# Design review: a nanobody against a Nocardia STAS domain protein

The target is a STAS domain-containing protein from Nocardia.

Target sequence: MSSSRELPEPSNRSSMRPMDSLSVLVQREDMRSTAICMGEIDCATADQLYSAVIGALIDHTTETVEIDLTGVTFFGAAGLRVLSRLHDTAQRHSKTVTVDRISPAVRRVLAITGLEQLRHTPVRDGRL

Starting nanobody, numbered sequentially along the chain: EVQLVESGGGLVQAGGSLRLSCVASGINFRYRLLAWYRQPPGNERDWVATIFPGVTNVADSVKGRFTVSRDNAKNTLYLQMNSLEPEDTATYYCWDVDDEIWGQGTLVTVSS

In silico complex, binder last:
Amino acid sequence: MSSSRELPEPSNRSSMRPMDSLSVLVQREDMRSTAICMGEIDCATADQLYSAVIGALIDHTTETVEIDLTGVTFFGAAGLRVLSRLHDTAQRHSKTVTVDRISPAVRRVLAITGLEQLRHTPVRDGRL
Amino acid sequence: EVQLVESGGGLVQAGGSLRLSCVASGINFRYRLLAWYRQPPGNERDWVATIFPGVTNVADSVKGRFTVSRDNAKNTLYLQMNSLEPEDTATYYCWDVDDEIWGQGTLVTVSS
């Protein structure tokens, strides 16, 4: 049973085992919020990202949430799924989620899956 | 544990149609990120289509000709290929993005 919490490694020294840690800082600016993400987005952290962004998105005054992924060092399939869930939720509340700024790790995953459309909440029309 | 099995490939004349199937076992298919790739002879694997809840997309080179879909009750992913052209000749692979698992592939040959 290895349930010990591991310290975040100093990233510039030795990344022999990237930690499943993610920090999300939400900053508000009028009717928009920015969720600034640092670290890794995987199965262990995906719910943390979802919860943080949803908390900002459902705020009565918020119309748009920008997710800044420039600090993301790992981005897996769980991240793609979270972005999809966030866009679906945003659309249901007539709000917008955008992902304008991404790291190379995120860009690669969006490219190899052909899912660049997940960078913006689409206009829903009931068709494919 | 997780297995993806493609079927439906074969020889078809240009202009024809085929429907590929990918049956998944060992997973709850409903929530999975799934993709179709193809590997033309002597070339790298190219992305063809991706599907997961609420989102689908196909490569520009096949847009309007190929449609990706799934049947959650049958745990099956489909690729409907219409108006086939000789450059569509390739081995087509199903890919489970979540677990990074590939199927064995099914060969599609389009003769002119």
């Amino acid at each position: 049973m290895s349930s010990s919490r591991e310290l975040p490694e100093p990233s510039n020294r030795s990344s022999m085992r990237p930690m499943d840690s993610l920090s999300v800082l939400v900053q508000r600016e009028d009717m928009r919020s920015t969720a600034i993400c640092m670290g890794e987005i995987d199965c262990a952290t995906a719910d943390q990202l979802y919860s943080a962004v949803i908390g900002a998105l459902i705020d009565h005054t918020t119309e748009t949430v920008e997710i800044d992924l420039t600090g993301v060092t790992f981005f897996g399939a769980a991240g793609l799924r979270v972005l999809s869930r966030l866009h679906d939720t945003a659309q249901r509340h007539s709000k917008t989620v955008t992902v304008d700024r991404i790291s190379p790790a995120v860009r690669r995953v969006l490219a190899i899956t052909g899912l660049e459309q997940l960078r913006h909440t689409p206009v829903r029309d009931g068709r494919l | 544990e997780v297995q993806l099995v493609e079927s439906g490939g074969g020889l078809v004349q240009a202009g024809g149609s085929l429907r590929l199937s990918c049956v998944a076992s060992g997973i709850n298919f409903r929530y999975r990120l799934l993709a179709w790739y193809r590997q033309p002879p002597g070339n790298e694997r190219d992305w063809v289509a991706t599907i997961f809840p609420g989102v689908t997309n196909v490569a520009d080179s096949v847009k309007g000709r190929f449609t990706v879909s799934r049947d959650n009750a049958k745990n099956t992913l489909y690729l409907q290929m219409n108006s086939l052209e000789p450059e569509d000749t390739a081995t087509y692979y199903c890919w489970d993005v979540d677990d990074e698992i590939w199927g064995q592939g099914t060969l599609v040959t389009v003769s002119s």

Structures and binding changes alike are computed, not measured, and reflect how a prediction model rates each variant's interface.

## 1. D98M

The replacement D98M, in the binder's CDR3, is predicted to destabilize the complex. D98 rests against target A77 and forms a salt bridge with target R81, both helical residues. Methionine cannot pair with arginine's positive charge, which may explain the loss, although the variant has no reliable pose to inspect. The starting design remains the parent sequence.

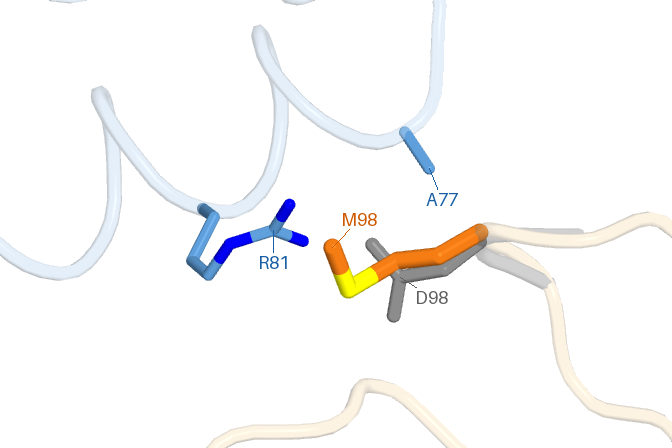
D98M is overlaid on the earlier pose near target A77 and R81, with the old side chain gray, the new one orange and target residues blue. Here and below, any dashes link polar atoms that lie close in one sampled model; the text counts only contacts that most of the models share.

## 2. N57S

N57S, in CDR2, gives a predicted gain. Asparagine and serine both hydrogen-bond to the backbone of G114 in a target loop, so the contacts alone do not explain the difference. The shorter serine may make that bond with less strain. N57S is carried forward.

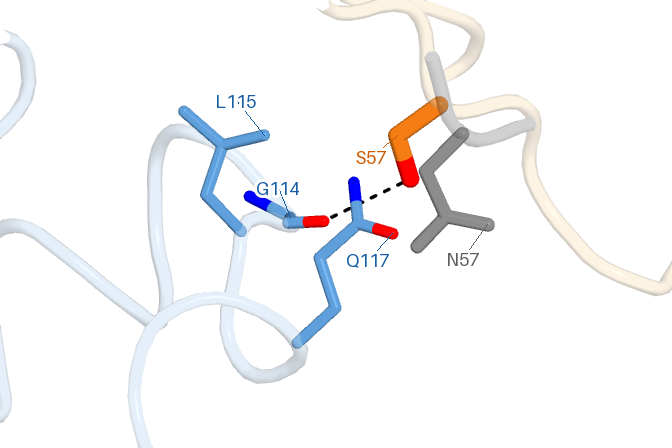
N57S is shown with target G114, L115 and Q117.

## 3. D98I

D98I is predicted to be strongly deleterious. It exchanges the carboxylate that pairs with target R81 for a branched hydrocarbon, and the binder can no longer be placed with confidence. Together with the methionine result, this suggests that hydrophobic bulk near target A77 is no substitute for the charge. D98 stays.

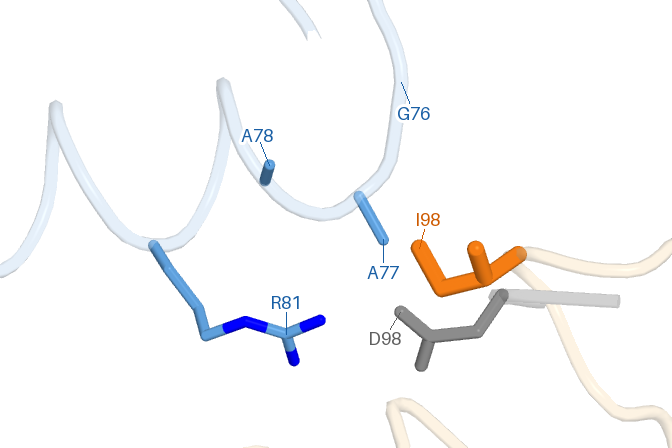
D98I is overlaid on the earlier pose beside target G76, A77, A78 and R81.

## 4. L33V

In CDR1, L33V is predicted to stabilize the complex substantially. The parent sequence's leucine contacts target L80, whereas valine meets both A77 and L80. Elsewhere, binder T50 gains packing against target T113, and binder F52 against target L80. The shorter side chain plausibly lets the binder settle more closely while keeping this patch hydrophobic. L33V joins N57S in the parent sequence.

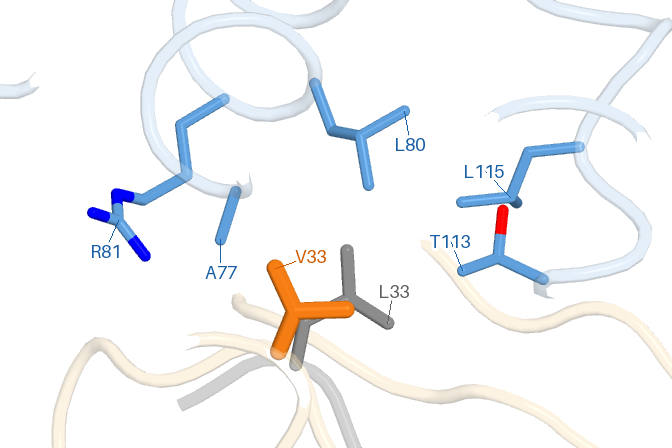
L33V is shown with target A77, L80, R81, T113 and L115.

## 5. Y31H/R32S

The CDR1 pair Y31H/R32S brings a large predicted loss. H31 keeps the backbone hydrogen bond to target R81, but S32 lacks the glancing contact that R32 has there. The pose also shifts: binder D98 trades its R81 salt bridge for a hydrogen bond to the target A77 backbone, and binder V97 leaves target T113. A new salt bridge between binder E100 and target R108 apparently fails to compensate. Neither replacement is kept, and their effects cannot be separated.

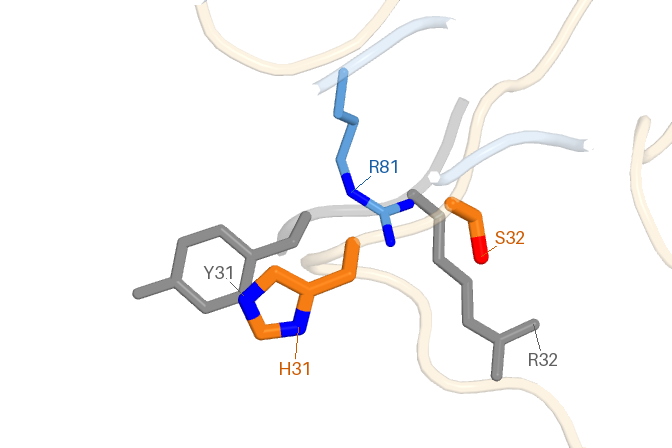
Y31H/R32S is shown beside target R81.

## 6. F52Y/E100P

F52Y/E100P is expected to hurt considerably and is set aside. In the parent sequence, F52 of CDR2 lies against target L80, R81, S84 and L115, while E100 of CDR3 has no consistent partner. The variant's pose is too uncertain to interpret. A hydroxyl could be costly to bury at position 52, or proline could distort CDR3.

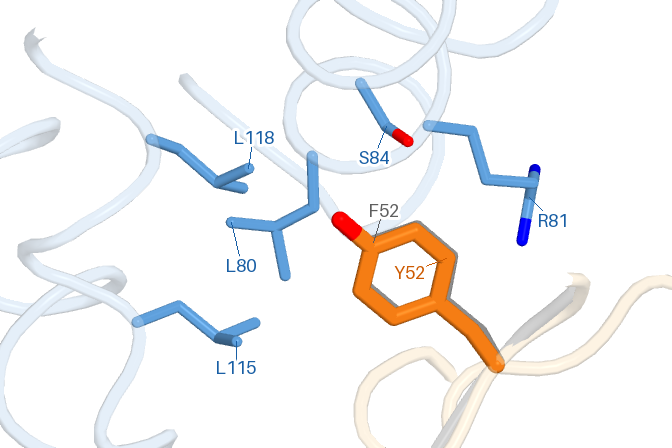
F52Y is overlaid on the earlier pose among target L80, R81, S84, L115 and L118.

## 7. Y31E/W95L

Y31E/W95L is predicted to be deleterious. E31 preserves the hydrogen bond to target R81, which needs only the binder's backbone. In CDR3, leucine loses the contact that W95 makes with target I112. The missing ring surface is a plausible cause, though the added charge at position 31 may contribute. The parent sequence is unchanged.

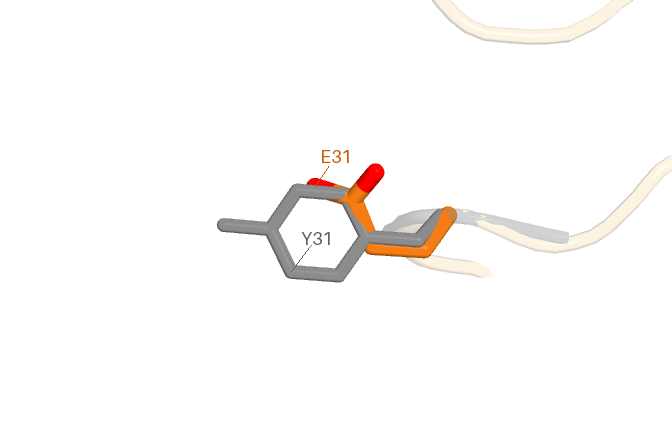
Y31E is shown with no target residue near enough to draw.

## 8. Y31M/R32W

A large predicted loss follows from Y31M/R32W. M31 retains the backbone bond to target R81 and adds packing against it, while W32 finds no lasting contact. Binder D98 also gains a hydrogen bond to the target A77 backbone. These contacts do not account for the loss, and R32 may have a role in shaping CDR1 that they miss. Both replacements are dropped.

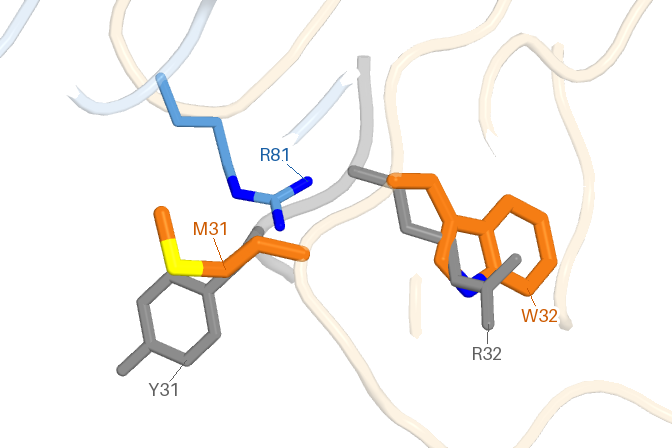
Y31M/R32W is shown beside target R81.

## 9. F52Y/E100Y

F52Y/E100Y is predicted to destabilize the complex markedly. Y52 still meets target R81, S84 and L115 and adds a hydrogen bond to S84, but it loses L80. Binder Y100 only grazes target P10 and F74. The polar bond may be a poor exchange for hydrophobic packing, although both F52Y variants also alter E100, so tyrosine at 52 cannot take sole blame. The parent sequence stands.

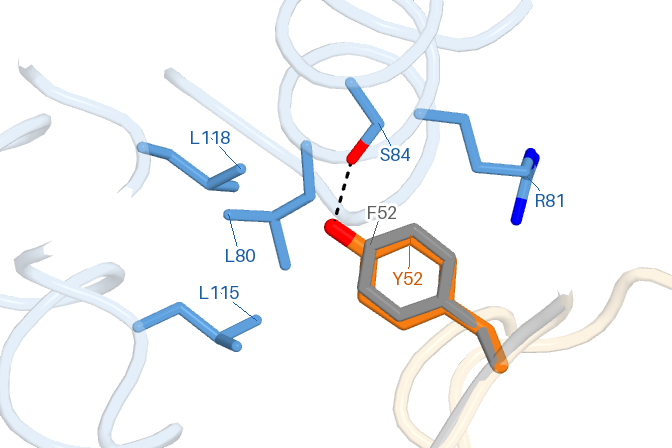
F52Y is shown with target L80, R81, S84, L115 and L118, with the old binder overlaid on the new pose.

## 10. V97F

V97F, in CDR3, is predicted to be neutral. Valine touches only target T113, while phenylalanine spreads across target G76, A77, L80, V109 and T113. There is evidently room for a ring in the model, but the cost of fitting it may offset the wider contact. V97 is retained.

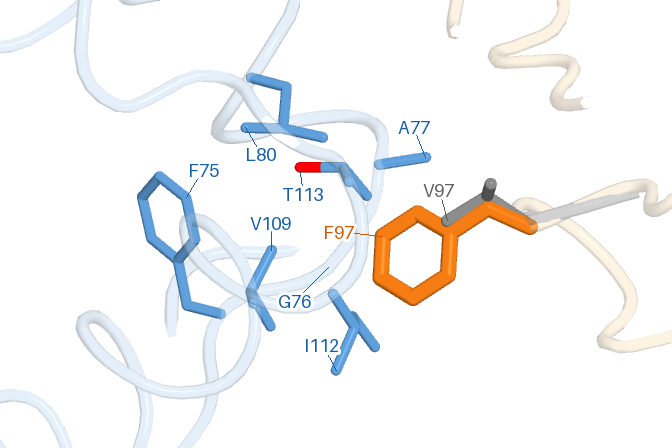
V97F is shown with target F75, G76, A77, L80, V109, I112 and T113.

## 11. F52L/E100D

F52L/E100D is expected to help. L52 keeps the packing against target L80, R81 and L115 and gives up S84. The backbone of binder P53 now hydrogen-bonds to that serine, and binder V55 reaches target Q117. Position 100 has no steady partner before or after. A smaller hydrophobic residue may let CDR2 sit closer, but an indirect effect of E100D cannot be excluded. Both replacements enter the parent sequence.

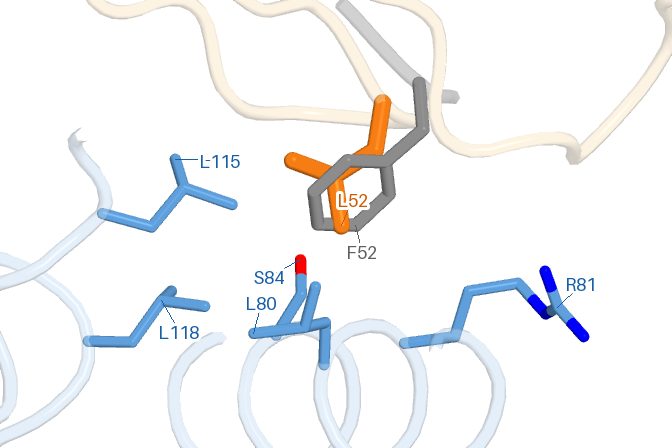
F52L is shown with target L80, R81, S84, L115 and L118.

## 12. P53Q

With P53Q, the result is a predicted loss. The backbone hydrogen bond to target S84 disappears, and neighboring binder L52 loses target L115. Proline restricts backbone motion, so it probably holds CDR2 in a shape that supports both contacts. P53 stays.

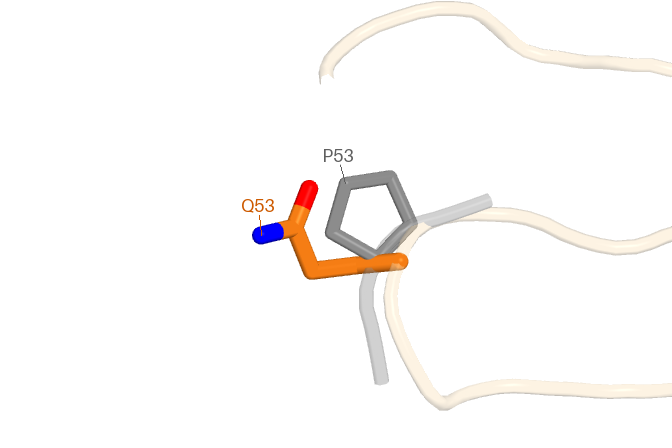
P53Q is shown with no target residue close enough to include.

## 13. Y31P

Y31P leaves predicted binding essentially unchanged. Both residues merely brush target R81, and the loss of packing between binder V55 and target Q117 carries no evident cost. The tyrosine ring therefore seems dispensable, which casts suspicion on the R32 and W95 replacements in the earlier pairs without proving them responsible. The parent sequence keeps Y31.

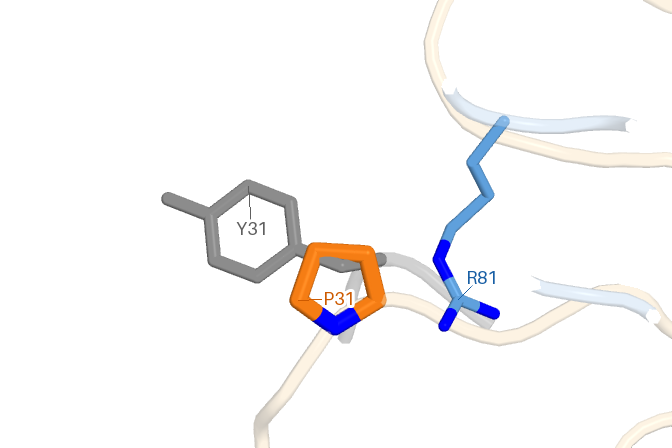
Y31P is shown beside target R81.

## 14. Y31I/S57L

Y31I/S57L is predicted to be highly deleterious and is not adopted. I31 makes a backbone hydrogen bond to target R81. L57 leans on target Q117 but has no hydroxyl to keep serine's bond to target G114. Binder V55 and T56 both lose their Q117 contacts, and binder T50 loses its packing against target T113. The clustering of losses in CDR2 points toward S57L, though it is not tested alone.

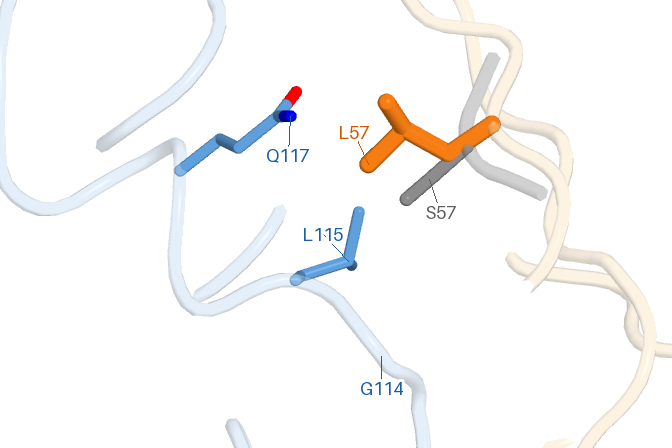
S57L is shown with target G114, L115 and Q117, with the old binder overlaid on the new pose.

## 15. R32S/T50V

R32S/T50V is expected to hurt severely, and the model cannot settle on a pose. In the parent sequence, T50 hydrogen-bonds to the target T113 backbone and nestles against T113 and L115. Valine has a similar shape but no hydroxyl, which could explain the result. However, R32S also appears in an earlier large predicted loss, so either may be responsible. Neither is kept.

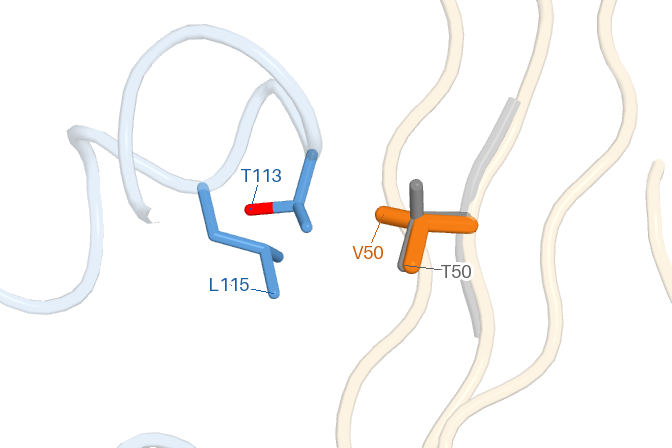
T50V is shown with target T113 and L115.

## 16. W95Y

W95Y is predicted to destabilize the complex. Like leucine before it, tyrosine fails to maintain tryptophan's contact with target I112. This single replacement suggests that aromatic character is insufficient and that the reach of the larger indole ring matters. W95 remains.

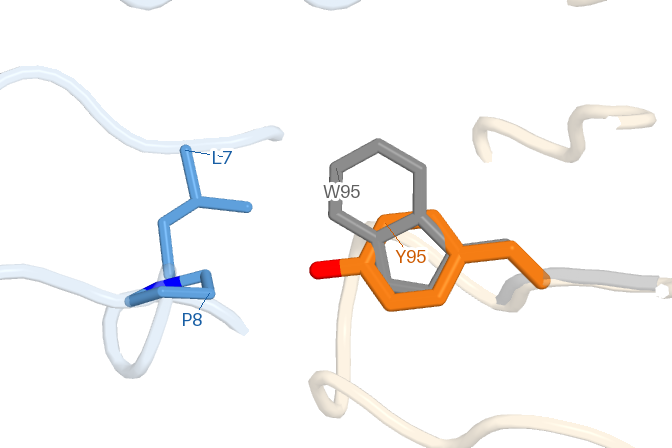
W95Y is shown with target L7 and P8, with the old binder overlaid on the new pose.

## 17. R32Q/D98Y

R32Q/D98Y produces a large predicted loss and is discarded. Q32 loses arginine's faint contact with target R81. Y98 lies against target C43 and A77 but cannot form the R81 salt bridge. The outcome fits the other uncharged replacements of D98, though R32Q may add to it.

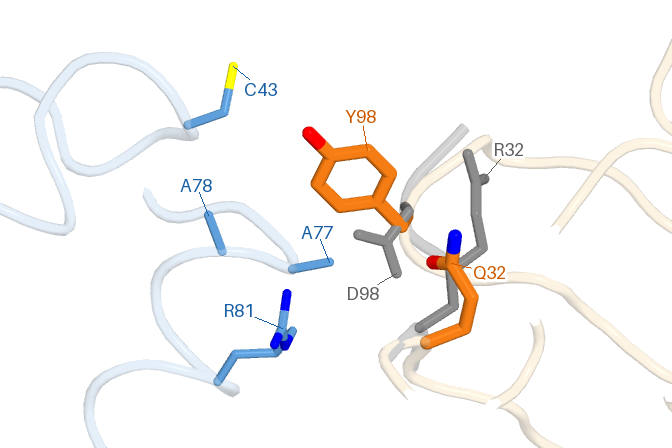
R32Q/D98Y is shown with target C43, A77, A78 and R81.

## 18. T56G/V97A

T56G/V97A is predicted to be strongly deleterious. G56 preserves the backbone hydrogen bond to target Q117, while A97 loses valine's contact with target T113. Alanine may be too short to fill that space, and glycine may loosen CDR2, but the pair does not distinguish these explanations. Neither is carried forward.

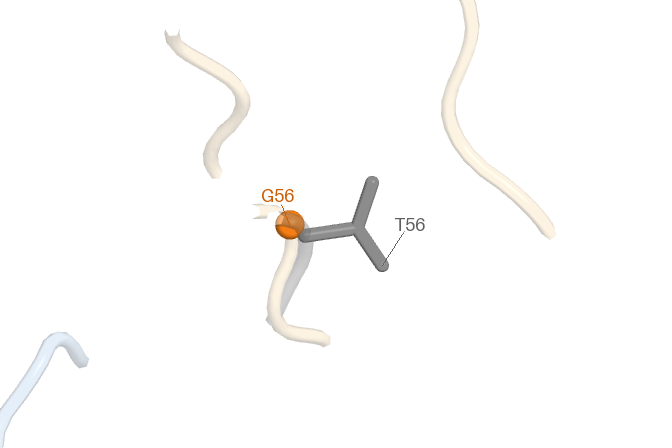
T56G is shown with no target residue near enough to draw.

## The resulting design and what the target favors

The best design is variant 11, which carries L33V/F52L/N57S/E100D. Its interface is confidently modelled, and it represents a large predicted gain over the start.

Final sequence: EVQLVESGGGLVQAGGSLRLSCVASGINFRYRVLAWYRQPPGNERDWVATILPGVTSVADSVKGRFTVSRDNAKNTLYLQMNSLEPEDTATYYCWDVDDDIWGQGTLVTVSS

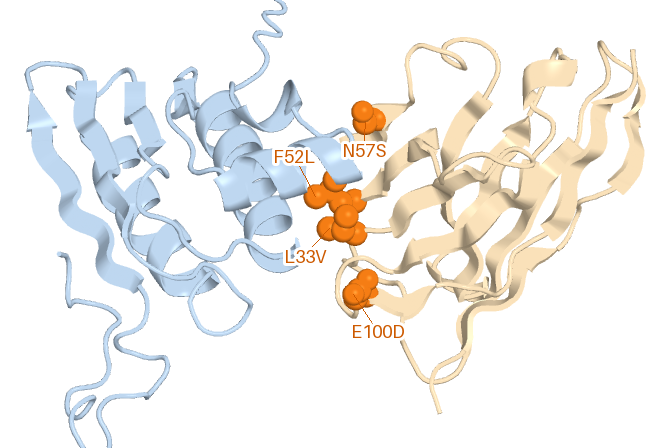
The final complex is shown with the target pale blue, the binder pale orange and the side chains that differ from the start as orange spheres.

On the target's helical patch at A77, L80 and R81, the predictions favor compact hydrophobic side chains alongside a negative charge. Binder V33 and L52 supply the packing, although L52 is only tested with E100D, and D98 pairs with target R81. Binder P53 appears to support the neighboring bond to target S84.

Along target I112 to Q117, they favor hydrogen bonds to the target's backbone, made by small hydroxyl-bearing residues at binder positions 50 and 57. Framework Y37 and W47 bond to the backbone of target I112 and T113, respectively, but are never varied. Position 95 does best with tryptophan against target I112, and position 97 appears to need at least valine's bulk against target T113, with no benefit from phenylalanine.

The predictions argue against removing the charge of binder D98, shrinking W95 or giving up P53. With less certainty, because the evidence comes from pairs, they also disfavor tyrosine at 52, purely hydrophobic residues at 50 or 57, and replacing R32, which accompanies a large predicted loss every time despite its slight contact with the target.